The target is an FAD/FMN-containing dehydrogenase from Shewanella.

Target sequence: MRHFILLLSLIFTSVSAQAAAEQQWLKVGDKLAPISLQDQFDKPIEVTAKTTMLIFSRDMDGGEVVQAAFAEAPKEQWPQNMVYIADISGMPSLIAKFIAVPKMKDYPFVLGLDREGAATANLPTTEKQATIIKLNQLEVISIEQVADANLLIKKW

Starting minibinder: SAERRLIVALINLINAVLVRGVRESRALSGPEKAKAIETLNRWHAWALRIAAENETKRIRRALGLPN

Structure prediction before any mutation:
Amino acid sequence: MRHFILLLSLIFTSVSAQAAAEQQWLKVGDKLAPISLQDQFDKPIEVTAKTTMLIFSRDMDGGEVVQAAFAEAPKEQWPQNMVYIADISGMPSLIAKFIAVPKMKDYPFVLGLDREGAATANLPTTEKQATIIKLNQLEVISIEQVADANLLIKKW
Amino acid sequence: SAERRLIVALINLINAVLVRGVRESRALSGPEKAKAIETLNRWHAWALRIAAENETKRIRRALGLPN
Repeated sequence: MRHFILLLSLIFTSVSAQAAAEQQWLKVGDKLAPISLQDQFDKPIEVTAKTTMLIFSRDMDGGEVVQAAFAEAPKEQWPQNMVYIADISGMPSLIAKFIAVPKMKDYPFVLGLDREGAATANLPTTEKQATIIKLNQLEVISIEQVADANLLIKKW
Repeated sequence: SAERRLIVALINLINAVLVRGVRESRALSGPEKAKAIETLNRWHAWALRIAAENETKRIRRALGLPN
């Protein structure tokens, strides 16, 4: 019982950190620190000076906007030097292990998984939307939020 | 299928255990508990939807249909 309560406390800490992260969110003109994570296959995925577009989601509906965009757009239209990262720290870990990650392995694309929430805490989001960050040498050029896959594709 | 029923039972068990943990928390206010339970129930519904989608894909593959 005590270990279960401690595990739930970690989940709720992550939810609280997401709310607090809004106060220190990345802005246009900021320099993004490089991000190193693992994809759904446990392989490295990185945001570096070569990355021109960072797509980000922090909830399930935002993630579904991104998935729908990749499913709708022909692969030839997918941006070069684009990285997609999902903050899944708000997802119960057993749901991530048995449901979400297996689903992601069926995707035709890879994504970075922020399981702890710390690596992406400063990335802005709006509930149920995907975030698009355009970068030049890690400098933030633009930040946009979209709730629809077609709107996301228009930014590619 | 028996696999889907097992996965659904797991998803339901995970949600029940986590919701109970929220209700028993001494660290959360009443409104914070309500928000946390809402969040857990959204993940629960989402996980059930994914399990149903996986079963549909499995059936279509067994029948030779595109998926």

The effect of each swap is inferred from a predicted complex, so structures and outcomes alike are computed, not measured.

## Variant 1

The binder takes glutamate in place of Arg42, which pairs with target Asp61, and arginine in place of Ile50, which rests against target Ile99 and Lys103. Is predicted binding an improvement or a regression over the start?

Result: A large regression, so the start remains the current lead. No reliable pose emerges. Glutamate probably repels Asp61, and arginine may suit the nonpolar contact poorly.

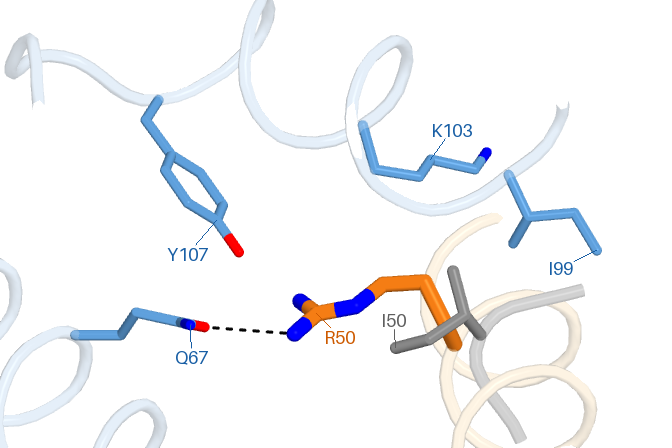
Arginine (orange) in place of Ile50 (gray), with target Gln67, Ile99, Lys103 and Tyr107 (blue). In every panel, a dashed line is a polar contact in that particular model; the text follows the consensus of the predictions, so the two can differ.

## Variant 2

Binder Ala47 sits against target Ile95 and Ile99. Does leucine in its place reduce predicted binding?

Result: Yes, sharply. The binder cannot be placed with confidence, suggesting that leucine fits this snug spot badly.

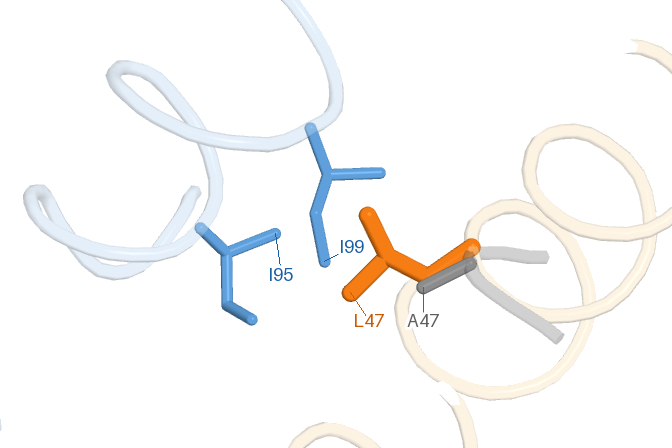
Leucine in place of Ala47, with target Ile95 and Ile99.

## Variant 3

Binder Trp43 covers target Met60, Met91 and Pro92 and hydrogen-bonds to the Gly90 backbone. Does lysine there, with glutamate in place of Ala47, weaken or strengthen the modelled association?

Result: Weakens it greatly, leaving no dependable pose. Both swaps put charges against a nonpolar surface, a likely cause.

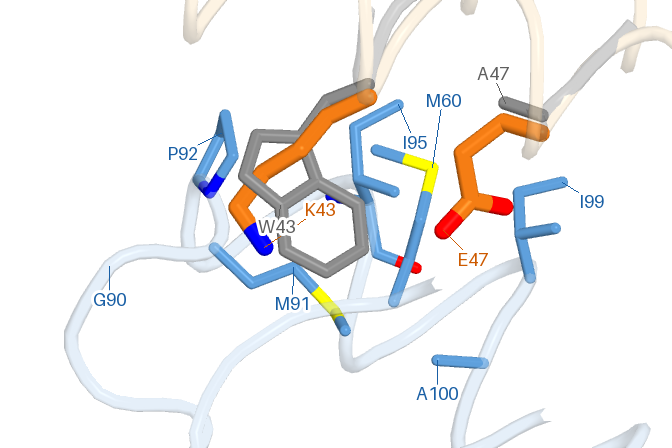
Lysine in place of Trp43 and glutamate in place of Ala47, overlaid on the earlier pose near target Met60, Met91, Ile95 and Ile99.

## Variant 4

Binder Ala36 has no steady partner, while Ile50 meets target Ile99 and Lys103. True or false: valine in place of Ala36 and tyrosine in place of Ile50 would boost predicted affinity.

Result: False; predicted affinity goes down. The pose is uncertain. Tyrosine may be too bulky, though neither swap is tested alone.

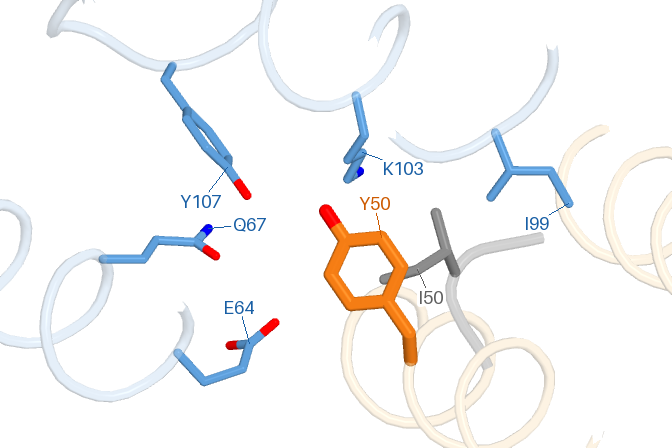
Tyrosine in place of Ile50, with target Glu64, Ile99 and Lys103.

## Variant 5

The binder takes leucine in place of Ile11, which touches target Ile99, and tyrosine in place of Ala47, beside target Ile95 and Ile99. Would you keep this variant or drop it?

Result: Either way; predicted binding holds, and the lead stays. In a shifted pose, Leu11 meets target Ile95 and Tyr47 meets target Met91 and Ile95. New polar contacts from the binder's second helix may offset packing lost from its first.

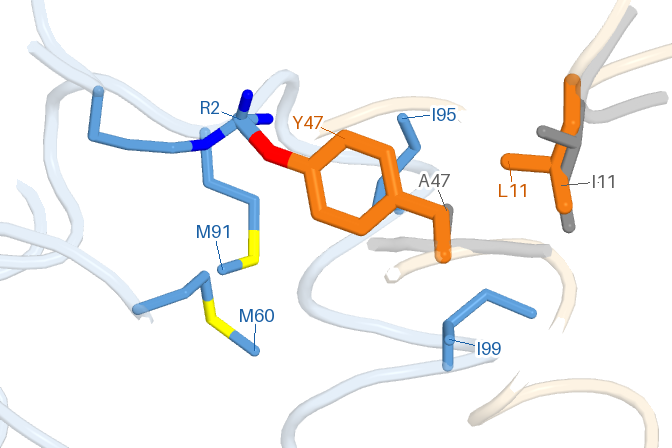
Tyrosine in place of Ala47 and leucine in place of Ile11, with target Met91, Ile95 and Ile99.

## Variant 6

Glutamine goes in place of binder Lys35, which has no steady contact, and asparagine in place of Glu53, which grazes target Lys103. Is predicted binding an improvement or a regression over the current lead?

Result: A regression, with no trustworthy pose. Lost long-range charge attraction is possible, but the contacts do not explain it.

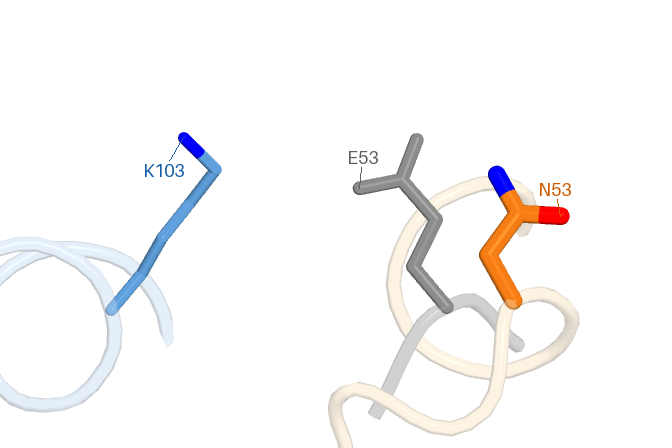
Asparagine in place of Glu53, overlaid on the earlier pose near target Lys103.

## Variant 7

Binder Gly21 makes no lasting contact with the target. Does tryptophan in its place reduce predicted binding?

Result: Yes, it does. The binder's placement becomes uncertain, and the contacts offer no reason.

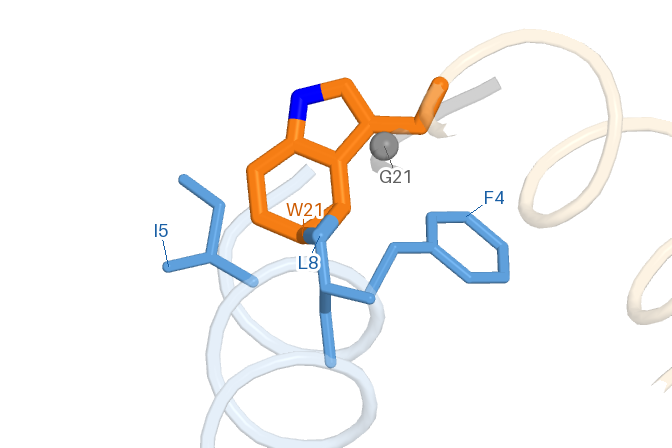
Tryptophan in place of Gly21, with target Phe4, Ile5 and Leu8.

## Variant 8

Binder Ile11 and Ala47 both touch target Ile99. Do glutamine in place of Ile11 and methionine in place of Ala47 weaken or strengthen the modelled association?

Result: They weaken it greatly, and no clear pose forms. Added polarity at 11, a poor fit at 47, or both could be responsible.

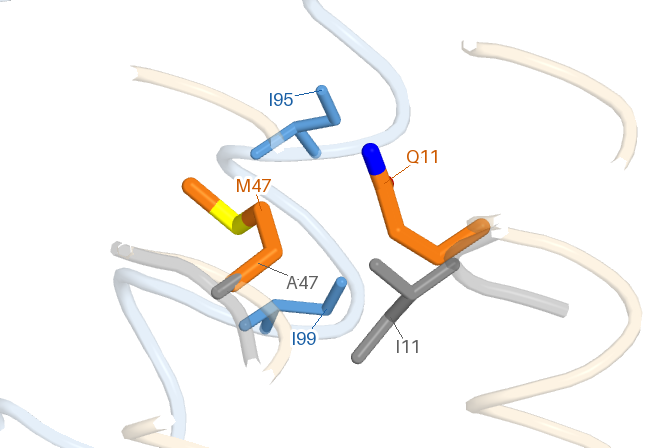
Methionine in place of Ala47 and glutamine in place of Ile11, with target Ile95 and Ile99.

## Variant 9

Binder Leu18 leans on target Pro92. True or false: aspartate in place of Leu18 would boost predicted affinity.

Result: True, predicted affinity rises greatly, and this becomes the current lead. Asp18 only brushes Pro92, but binder Ile7, Lys35 and Leu40 now engage target Ile99, Glu127 and Pro92, respectively. Binder Trp46 loses its hydrogen bond to target Glu64. The benefit seems indirect, since aspartate's own contacts do not explain it.

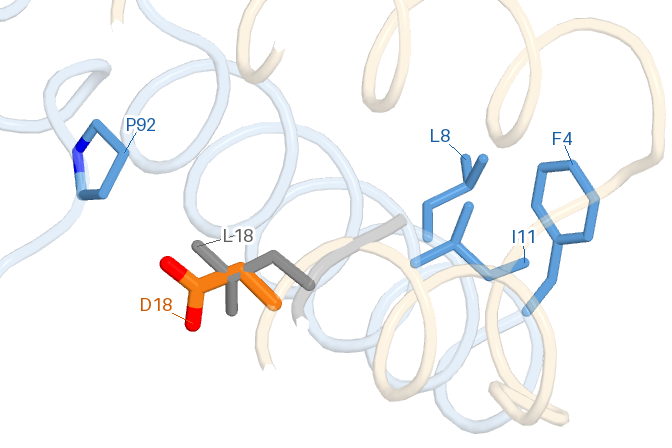
Aspartate in place of Leu18, with target Phe4, Leu8, Ile11 and Pro92.

## Variant 10

The binder takes leucine in place of Ile7, which touches target Ile99, and glutamate in place of Ile14, which lies against target Leu94 and Ile95. Would you keep this variant or drop it?

Result: Keep it; predicted binding improves, making it the current lead. The pose shifts, and Leu7 reaches target Phe98 as well as Ile99, while binder Arg49 loses its salt bridge to target Glu64. Glu14 hydrogen-bonds to target Ser93 and the backbone of Ser93, Leu94 and Ile95. These begin a helix, where exposed amide groups welcome a negative charge. Such capping probably helps, though the swaps arrive together.

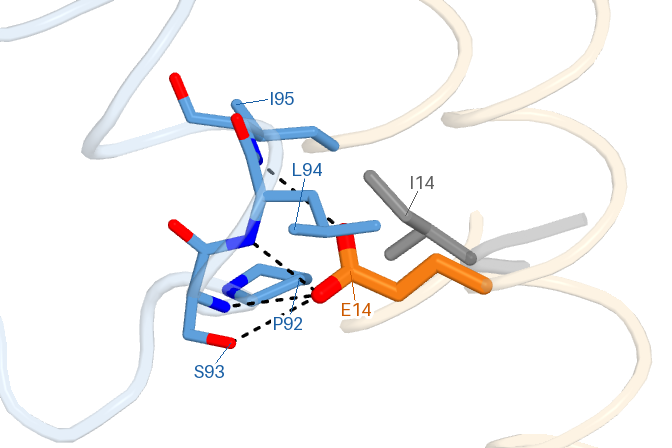
Glutamate in place of Ile14, with the old binder overlaid on the new pose near target Pro92, Ser93, Leu94 and Ile95.

## Variant 11

Phenylalanine goes in place of binder Leu10, which skims target Leu94, and asparagine in place of Asp18, which grazes target Phe4 and Pro92. Is predicted binding an improvement or a regression?

Result: Neither; it is on par, and the lead stays. Phe10 meets target Phe98, and binder Arg58 pairs with target Asp106, without evident benefit. Asn18 still grazes Pro92, and the charge there appears dispensable.

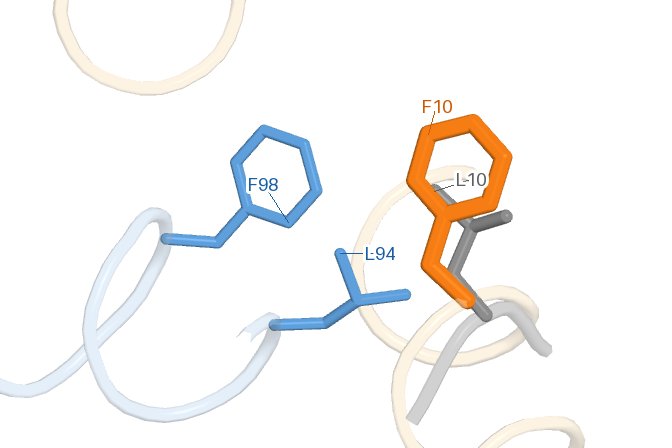
Phenylalanine in place of Leu10, with target Leu94 and Phe98.

## Variant 12

Binder Asp18 lightly touches target Phe4 and Pro92. Does restoring leucine in its place reduce predicted binding?

Result: No, predicted binding holds, and the lead keeps Asp18. The pose shifts, Leu18 rests on Pro92, and binder Arg58 and Arg61 pair with target Asp106. Aspartate's earlier advantage seems to fade once Leu7 and Glu14 are present.

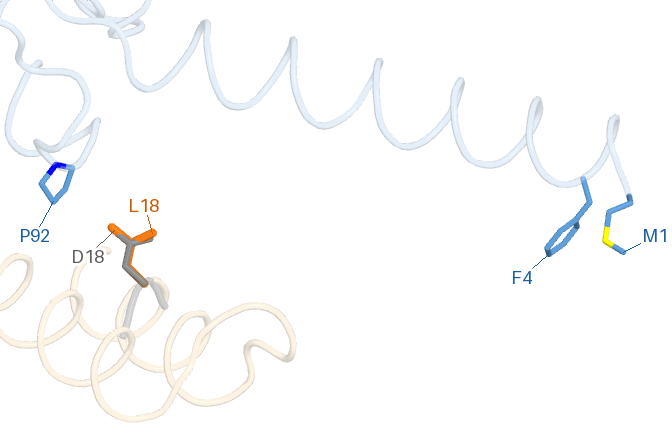
Leucine in place of Asp18, with target Met1, Phe4 and Pro92.

## Variant 13

Binder Leu10 skims target Leu94, while Glu14 caps the target helix. Do phenylalanine in place of Leu10 and leucine in place of Glu14 weaken or strengthen the modelled association?

Result: They weaken it greatly. The pose moves, Phe10 meets target Phe98, and Leu14 retains only a contact with Leu94. Since Phe10 is tolerated in variant 11, losing the capping hydrogen bonds is the likelier cause.

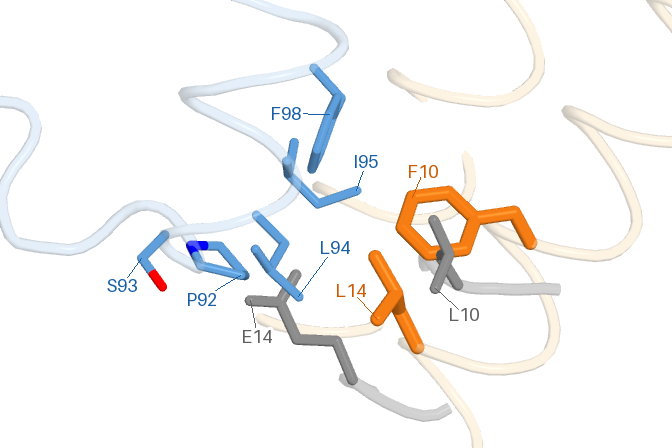
Leucine in place of Glu14 and phenylalanine in place of Leu10, with target Ser93, Leu94, Ile95 and Phe98.

## Variant 14

Binder Asp18 grazes target Phe4 and Pro92, and Ala36 lacks a steady partner. True or false: valine in place of Asp18 and phenylalanine in place of Ala36 would boost predicted affinity.

Result: False; predicted affinity stays level, and the lead is unchanged. Val18 reaches target Ile11 and Phe36 reaches target Val15, but this outlying packing apparently adds little.

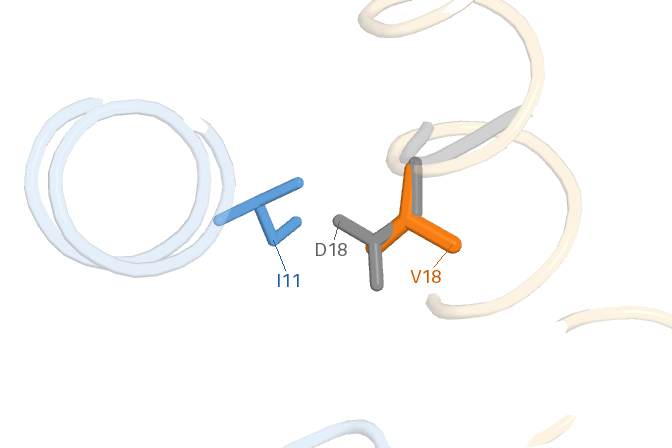
Valine in place of Asp18, with the old binder overlaid on the new pose near target Ile11.

## Variant 15

The binder takes tyrosine in place of Leu7, which contacts target Phe98 and Ile99, and histidine in place of Glu32, which has no steady contact. Would you keep this variant or drop it?

Result: Either way; predicted binding doesn't shift, and the lead stands. Tyr7 keeps both partners and His32 finds none, so position 7 seems to accept a ring.

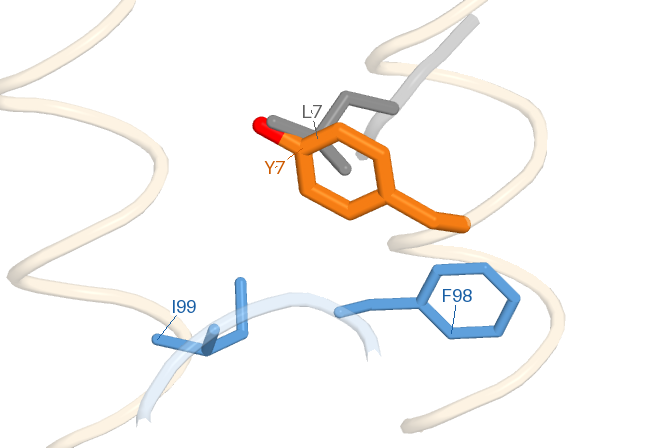
Tyrosine in place of Leu7, with target Phe98 and Ile99.

## Variant 16

Phenylalanine goes in place of both binder Asp18, which brushes target Phe4 and Pro92, and Ala47, which touches target Ile95. Is predicted binding an improvement or a regression?

Result: A large regression. Phe18 meets target Leu7 and Pro92, and Phe47 meets target Met91, Ile95 and Ile99, but binder Ile50 loses its hold on Ile99. Position 18 tolerates several other residues, so crowding at 47 is the stronger suspect.

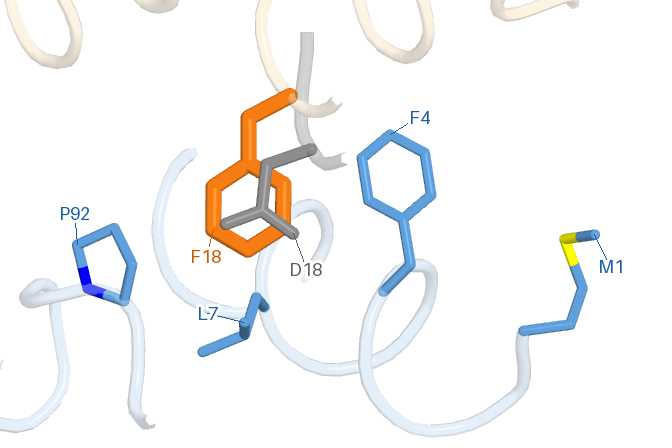
Phenylalanine in place of Asp18, with target Met1, Phe4, Leu7 and Pro92.

## Variant 17

Binder Arg4 has no steady partner, and Ile11 lies against target Ile95 and Ile99. Do phenylalanine in place of Arg4 and leucine in place of Ile11 reduce predicted binding?

Result: No, they increase it, and this becomes the current lead. Binder Phe4 makes no lasting contact, and Leu11 keeps the same partners. Leucine may fit them better, but the contacts do not reveal which swap helps.

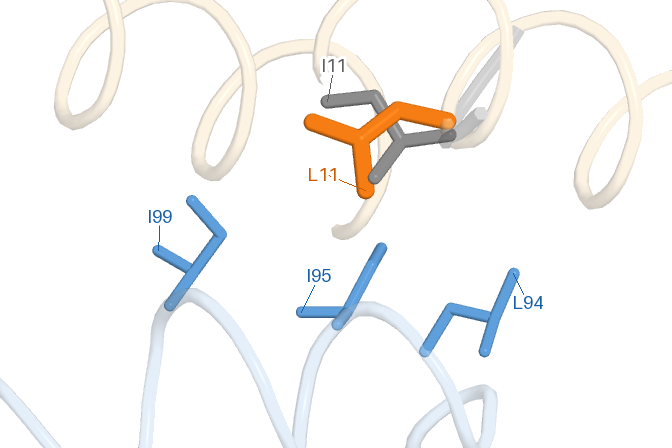
Leucine in place of Ile11, with target Leu94, Ile95 and Ile99.

## Variant 18

Binder Glu14 caps the target helix, and Trp43 covers target Met60, Met91 and Pro92. Do methionine in place of Glu14 and leucine in place of Trp43 weaken or strengthen the modelled association?

Result: They weaken it greatly. Met14 touches target Pro92, Leu94 and Ile95 without hydrogen bonds, while Leu43 meets Pro92 and Ile95 but misses both target methionines. Either loss could account for the drop.

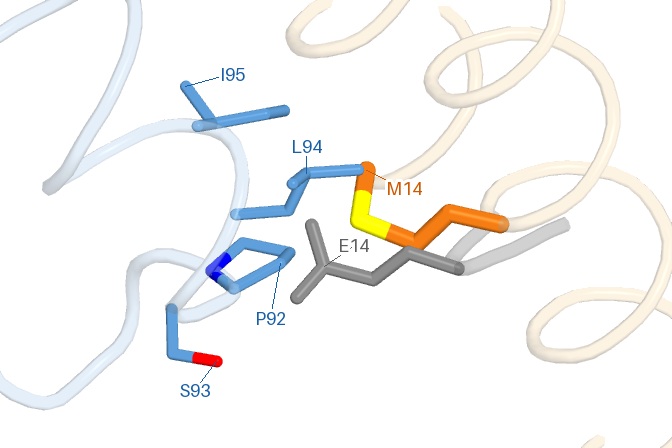
Methionine in place of Glu14, with target Pro92, Ser93, Leu94 and Ile95.

## Variant 19

Binder His44 just reaches target Ile95. True or false: valine in place of His44 would boost predicted affinity.

Result: False; predicted affinity stays level, and the lead keeps histidine. Val44 likewise only brushes Ile95, suggesting a peripheral position, though binder Leu7 loses contact with target Ile99.

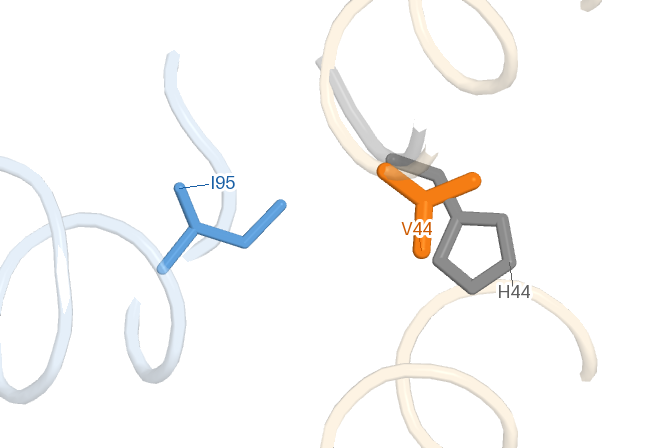
Valine in place of His44, with target Ile95.

## What the predictions favor

The best design is variant 17, predicted to bind far better than the start. It carries Phe4, Leu7, Leu11, Glu14 and Asp18.

Final sequence: SAEFRLLVALLNLENAVDVRGVRESRALSGPEKAKAIETLNRWHAWALRIAAENETKRIRRALGLPN

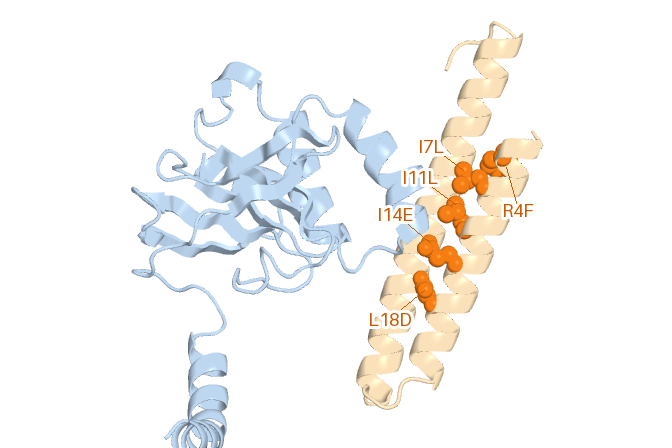
The final complex, with the target pale blue, the binder pale orange and side chains that differ from the start as orange spheres.

The predictions favor a nonpolar core: binder Leu7, Leu11, Ala47 and Ile50 over target Ile95, Phe98 and Ile99, with the large rings of binder Trp43 and Trp46 against target Met60 and nearby residues. Around it, they favor Glu14 capping the target helix at Ser93 to Ile95, and positive side chains at binder positions 35 and 42 facing target Glu127 and Asp61. Binder positions 10, 18 and 44 appear more forgiving once the cap is present.

They disfavor charges in the core, a nonpolar replacement for Glu14, and tryptophan at binder position 21. Alanine is the safest choice at 47: every variant with a larger residue there fares far worse, except tyrosine paired with Leu11, which shifts the pose and only breaks even.